# Reading the interface between a minibinder and an IS110-like transposase

A tryptophan on a helix of the target sits amid valine, isoleucine and tyrosine side chains, with a second tryptophan on a nearby strand. This surface belongs to a Transposase IS110-like N-terminal domain-containing protein from Bacteroidota, and the design facing it is a helical minibinder of 69 residues.

Target sequence: MRKIHTHAAGIDIGARKIFVGLEGKEVKSFETFTDDLELAADYLIQNNISTVAMEATGVYWIILYNILQERGIDVWLVDGRSTKQSREEKQM

Starting binder: SRELARILPRLLRKIGASPSVVREAMQLKRDVEANPGMSEDEMMSRMNNILIKAAASIMAMQARARLLQ

A model of the two together, with the target as the first chain:
């Protein structure tokens, strides 16, 4: 189904920064402090983003999730796949 | 961090995490408050485990919501 909104963004959460990707724009980074995460939410709203897909990696995703949800942004958690999954030990 | 551990139960309640996950976060908050010397590694490990469970619960709810559409 391709009804998903053209107003969607992806967020990758690193140890010290989050990375926000919008279609047709360069990736923009924000620090992980609460004030900086609020700025990321402002950026998303300014660009008419209503849906975010983000990985639940580490511990800071919970803060961002709360901020986005309070702003009315629909947040989809995706199971982040590190390329370091145990596939190389896949002796099944 | 210690401050995140203190607010974690509230954050989890706001997003609708299961009661059992909220209880785990409450216990971590109590342990952090009772032991100011708890290592950063122990706090982060316990928070990460709680947050993995919270994320799984939310993703399951999101999947169920799609089936109802």
């Amino acid at each position: 189904m391709r009804k998903i909104h053209t107003h969607a963004a992806g967020i990758d959460i690193g140890a010290r920064k989050i990375f926000v990707g919008l279609e047709g724009k360069e990736v923009k980074s924000f620090e992980t402090f609460t004030d900086d995460l609020e700025l990321a939410a402002d950026y998303l709203i300014q660009n008419n983003i209503s849906t975010v897909a983000m990985e639940a990696t580490g511990v800071y995703w919970i803060i961002l999730y709360n901020i986005l949800q309070e702003r009315g942004i629909d947040v989809w958690l995706v199971d982040g796949r590190s390329t370091k999954q145990s596939r190389e030990e896949k002796q099944m | 961090s210690r401050e995140l551990a203190r607010i974690l139960p509230r954050l989890l309640r706001k997003i609708g995490a299961s009661p059992s996950v909220v209880r785990e976060a409450m216990q971590l908050k109590r342990d952090v408050e009772a032991n100011p010397g708890m290592s950063e590694d122990e706090m982060m490990s316990r928070m990460n485990n709680i947050l993995i469970k919270a994320a799984a619960s939310i993703m399951a709810m999101q999947a169920r919501a799609r089936l109802l559409q």

All structures and effects here come from a prediction model rather than measurement, and real binding may differ.

## 1. M59F

Q: M59, on the binder's third helix, lies against target L77, V78 and D79. How does phenylalanine fare there?

A: Predicted affinity decreases relative to the starting design. F59 keeps only the D79 contact, suggesting that a rigid ring follows this surface less well than flexible methionine.

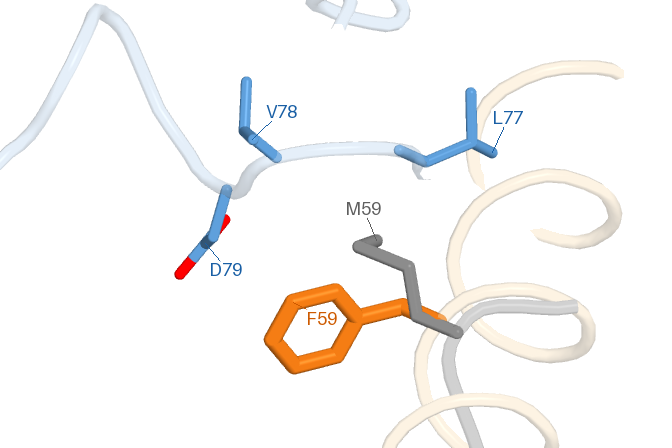
M59F, with the old side chain in gray, the new one in orange and target L77, V78 and D79 in blue. These views use one predicted model apiece and draw its polar contacts as dashes; a bond that most other predictions lack is treated as absent in the text.

## 2. N48M

Q: N48, also on the binder's third helix, grazes target G58 and V59. What does methionine do?

A: Predicted affinity is about the same, so N48 stays. M48 settles against both residues while binder M59 loses target D79, and the changes may offset each other.

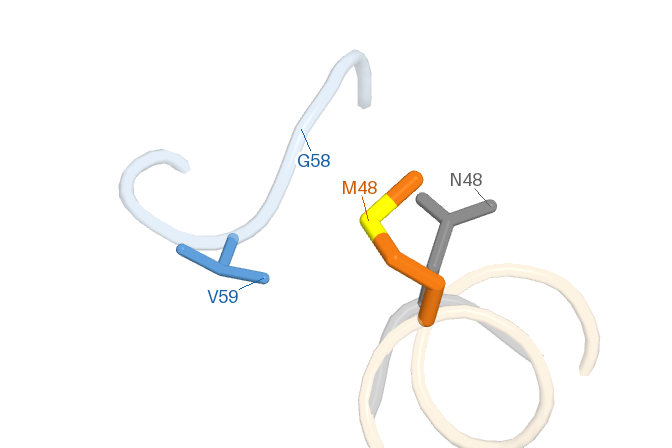
N48M beside target G58 and V59.

## 3. A55K

Q: Midway along that helix, A55 rests on target W61. What happens with lysine?

A: The mutant is more likely to bind, by the model, and A55K is carried forward. K55 keeps W61, reaches target L77 and hydrogen-bonds to the backbone of target A56. Its long hydrocarbon stem and polar tip probably serve a surface that alanine cannot reach.

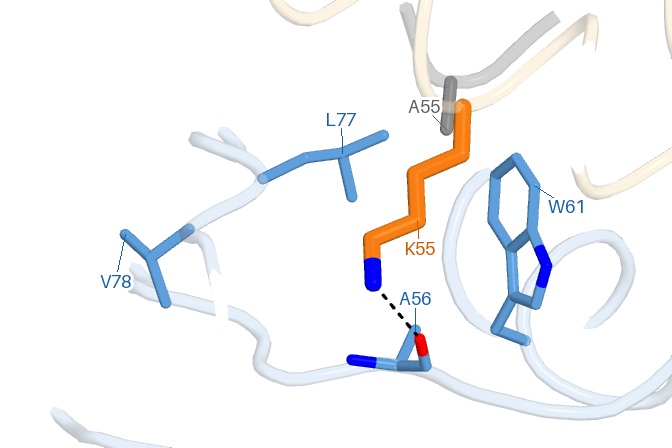
A55K among target A56, W61, L77 and V78.

## 4. Q62W

Q: Further along, binder Q62 hydrogen-bonds to target Y65 and the backbone of V75 and L77, and leans on W76. How does tryptophan compare?

A: Predicted affinity decreases sharply, and the edit is dropped. The model cannot place the binder reliably. A bulky ring presumably cannot reproduce the amide's bonds to the strand.

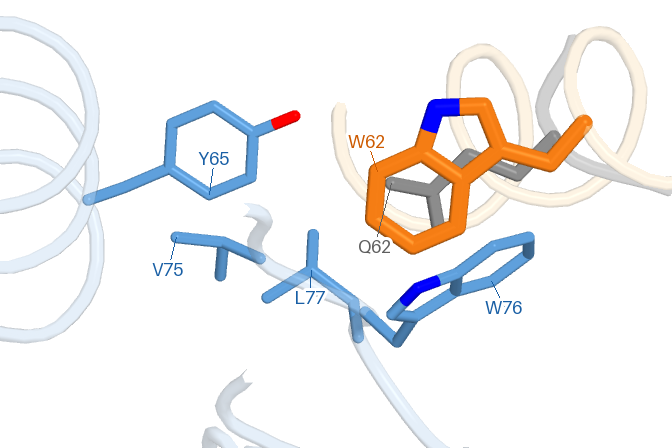
Q62W with target Y65, V75, W76 and L77.

## 5. L12R

Q: L12, on the binder's first helix, contacts target I62. What follows from arginine?

A: By the model, binding is far less likely, so L12 remains. No dependable arrangement emerges, perhaps because a polar group intrudes on hydrophobic packing.

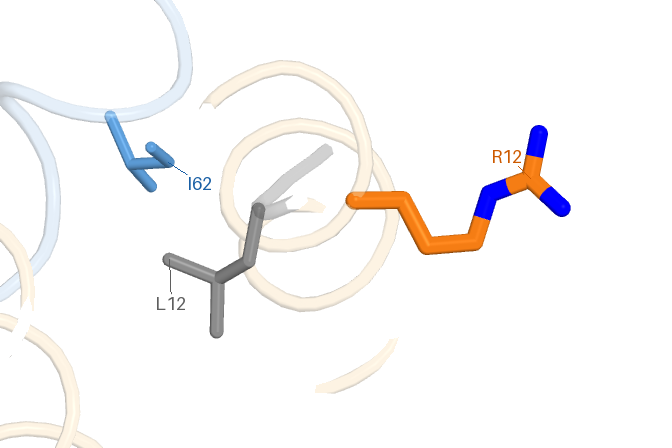
L12R laid onto the earlier design's pose, near target I62.

## 6. K14N

Q: K14, on the same binder helix, forms a salt bridge with target E70. What is the effect of asparagine?

A: Predicted affinity increases, and K14N joins A55K in the best design so far. The salt bridge is gone, but N14 hydrogen-bonds to target N66 and, through its own backbone, to Q69. A short amide may fit this polar stretch better than a long, mobile lysine.

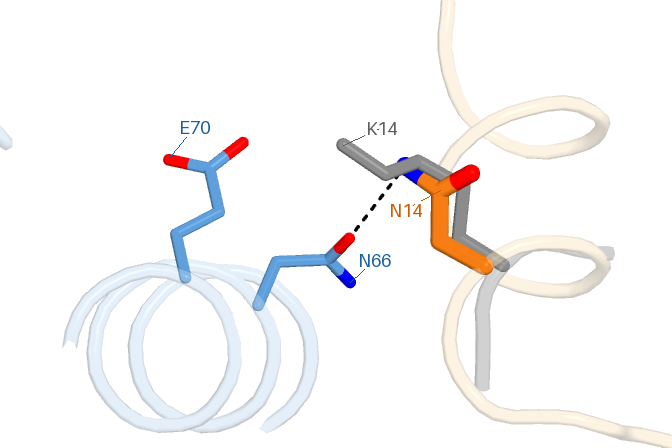
K14N with target N66 and E70.

## 7. N48E

Q: Binder N48 still only brushes target G58 and V59. How does glutamate fare?

A: Predicted affinity holds roughly steady, and the edit is not kept. E48 merely skims V59, which suggests a tolerant position at the edge of the interface.

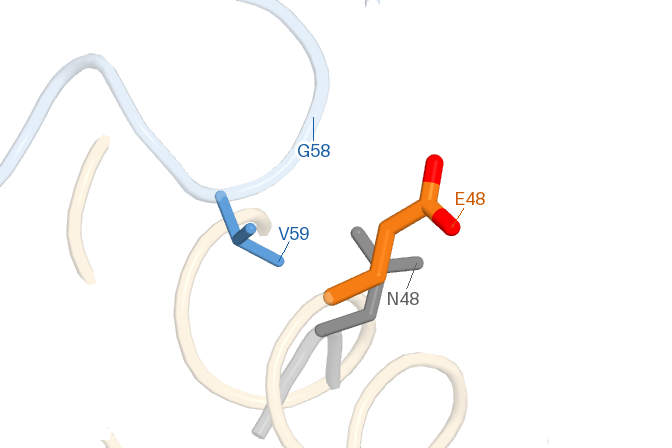
N48E next to target G58 and V59.

## 8. M47R

Q: M47, on the binder's third helix, makes marginal contact with target V59. What does arginine change?

A: The model finds this mutant more likely to bind, making it the best design so far. R47 itself still hardly meets V59. Elsewhere, binder K55 trades its hydrogen bond to target A56 for a salt bridge with D79, and binder L4 and M44 lose V59. The benefit may be indirect, since R47's own contacts do not explain it.

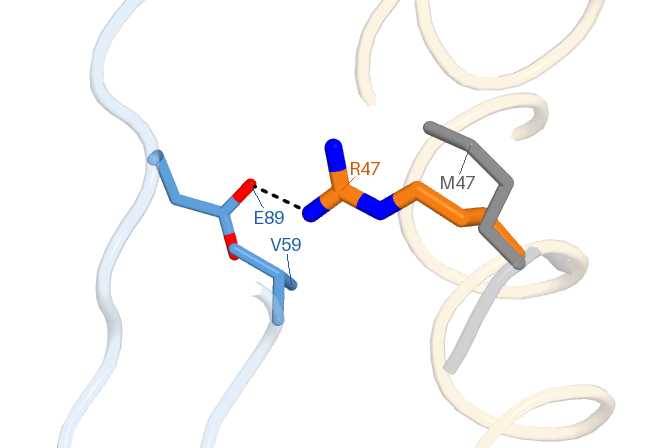
M47R with target V59 and E89, the old binder laid onto the new pose.

## 9. E40D

Q: E40, early in the binder's third helix, has no lasting contact with the target. What comes of shortening it to aspartate?

A: Predicted affinity is essentially unchanged, and E40 stays. D40 has no steady partner either, so keeping the charge probably leaves little altered.

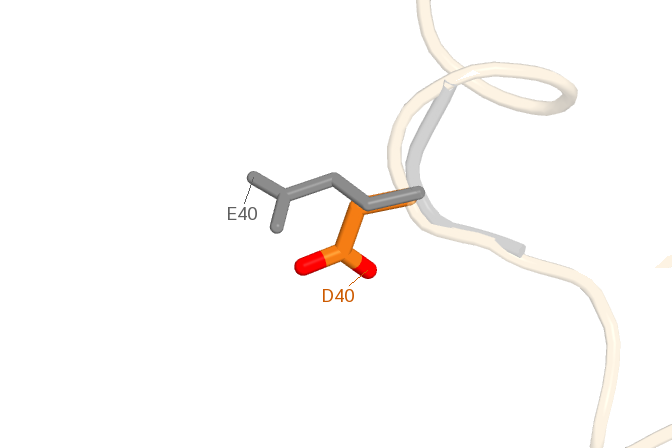
E40D, with no target residue close enough to draw.

## 10. R47N

Q: Binder R47 lies at the fringe of target V59. How does asparagine compare?

A: Binding becomes less likely, by the model, and R47 is retained. N47 makes no consistent target contact, although binder L4 regains V59. Arginine's charge might explain its advantage over both methionine and asparagine, but the contacts do not establish this.

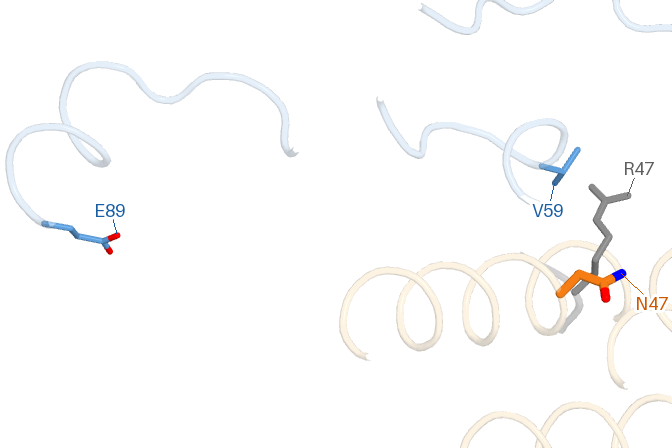
R47N near target V59 and E89.

## 11. Q62W

Q: With K14N and M47R in place, binder Q62 keeps its bonds to target Y65, V75 and L77 and its contact with W76. What does tryptophan do in this setting?

A: Again there is a large decrease in predicted affinity, and Q62 stays. The binder's placement is uncertain, so the intervening edits apparently cannot make up for the missing amide.

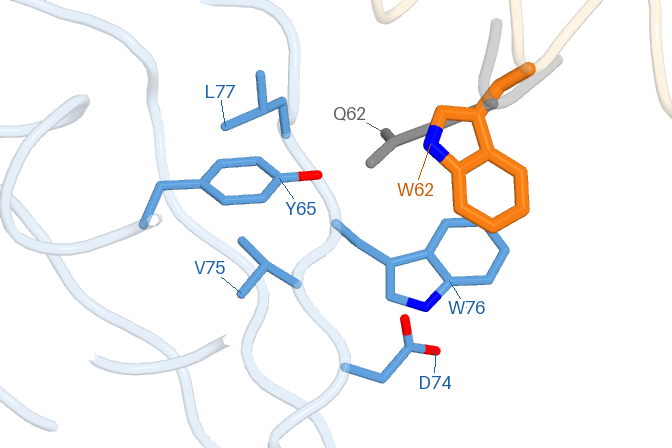
Q62W among target Y65, D74, V75, W76 and L77.

## 12. Q62F

Q: What if phenylalanine replaces that same glutamine, with its hydrogen bonds to target Y65 and the strand backbone?

A: The mutant is much less likely to bind, by the model, and is set aside. F62 sits against target W76 and L77 without the hydrogen bonds. Binder I58 also loses target Y65, and binder R66 loses W76. Nonpolar contact seems a poor substitute for glutamine's bonding.

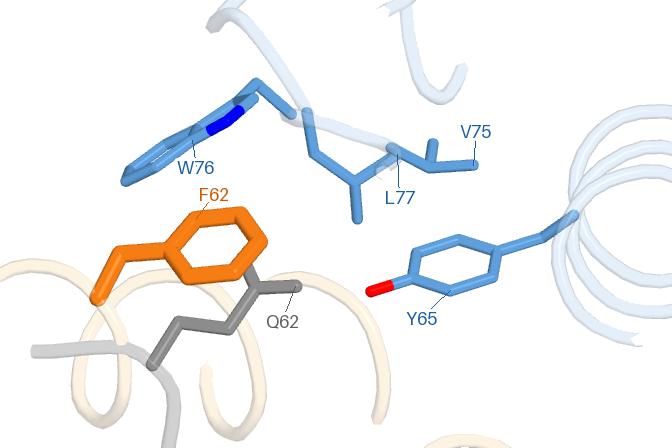
Q62F with target Y65, V75, W76 and L77.

## 13. L12Q

Q: In the best design so far, binder L12 only grazes target I62. What happens with glutamine?

A: Predicted affinity decreases steeply, so leucine is kept. The model gives no trustworthy complex, which so light a contact does not explain. Given the similar result with arginine, L12 may support the binder's own hydrophobic core.

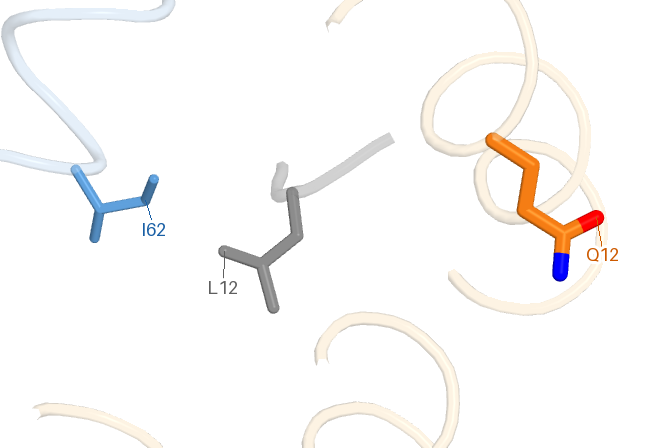
L12Q superimposed on the earlier design's pose, beside target I62.

## 14. Q62D

Q: Binder Q62 links target Y65 with the strand from V75 to L77. How does aspartate fare?

A: The model makes binding far less likely, and the edit is discarded. No reliable pose is found. Aspartate is shorter, charged and unable to donate a side-chain hydrogen bond, so it probably cannot pair with the backbone as glutamine does.

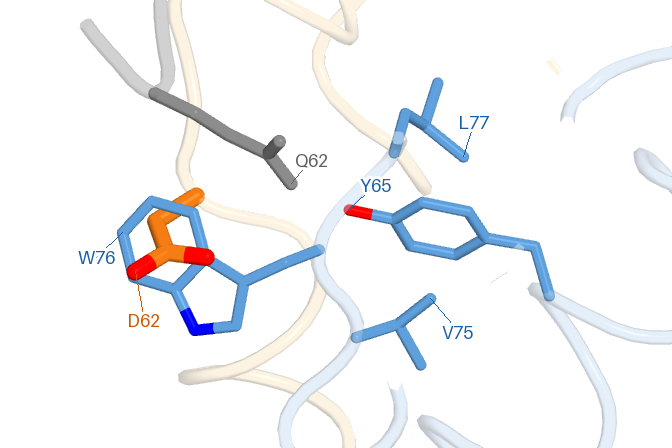
Q62D laid onto the earlier design's pose, with target Y65, V75, W76 and L77.

## 15. R66V

Q: R66, near the end of the binder's third helix, lies against target W76. What is the effect of valine?

A: A large decrease in predicted affinity leaves R66 in place. V66 still touches W76, so the contacts alone give no explanation. Valine may cover less of the ring, or its branched shape may unsettle the helix.

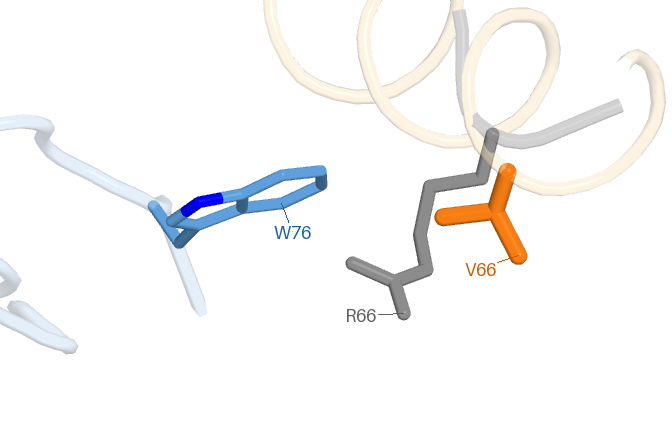
R66V beside target W76.

## 16. I58E

Q: I58, on the binder's third helix, nestles against target Y65 and L77. What does glutamate do there?

A: By the model, this mutant is far less likely to bind, and I58 stays. The binder cannot be positioned with confidence, plausibly because burying a charge against these side chains is costly.

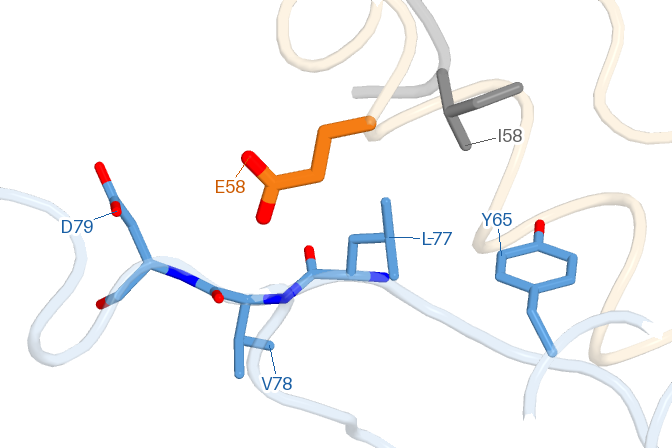
I58E overlaid on the earlier design's pose, with target Y65, L77, V78 and D79.

## The best design overall

Mutant 8, carrying K14N, M47R and A55K, ranks highest, and its predicted affinity is far above that of the starting design. The model is confident in its interface.

Final binder: SRELARILPRLLRNIGASPSVVREAMQLKRDVEANPGMSEDEMMSRRNNILIKAKASIMAMQARARLLQ

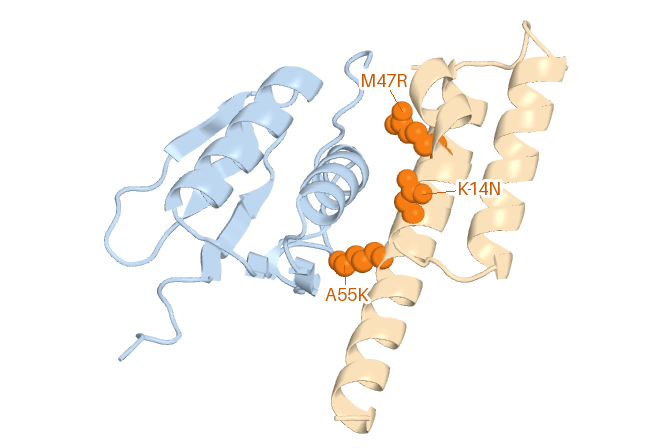
The final complex, with the target pale blue, the binder pale orange and side chains that differ from the start as orange spheres.

## What this target wants from a binder

The predictions favor a hydrophobic center with well-placed polar groups around it. Binder L11, I15, L51 and A54 cover the target helix around V59, W61 and I62, while binder I58 and M59 extend the contact to L77. At the target strand, binder position 62 is best served by glutamine, which bonds to the backbone, and position 66 by arginine against W76.

Around this center, the model prefers asparagine at binder position 14, facing target N66 and Q69, and lysine at 55, within reach of target D79. It also prefers arginine at binder position 47, for unclear reasons. Binder positions 40 and 48 tolerate the edits tried.

The binder edits to avoid, according to the predictions, are aromatic rings or aspartate at 62, polar side chains at 12, glutamate at 58 and valine at 66. Phenylalanine at 59 and asparagine at 47 carry smaller but clear costs in predicted affinity.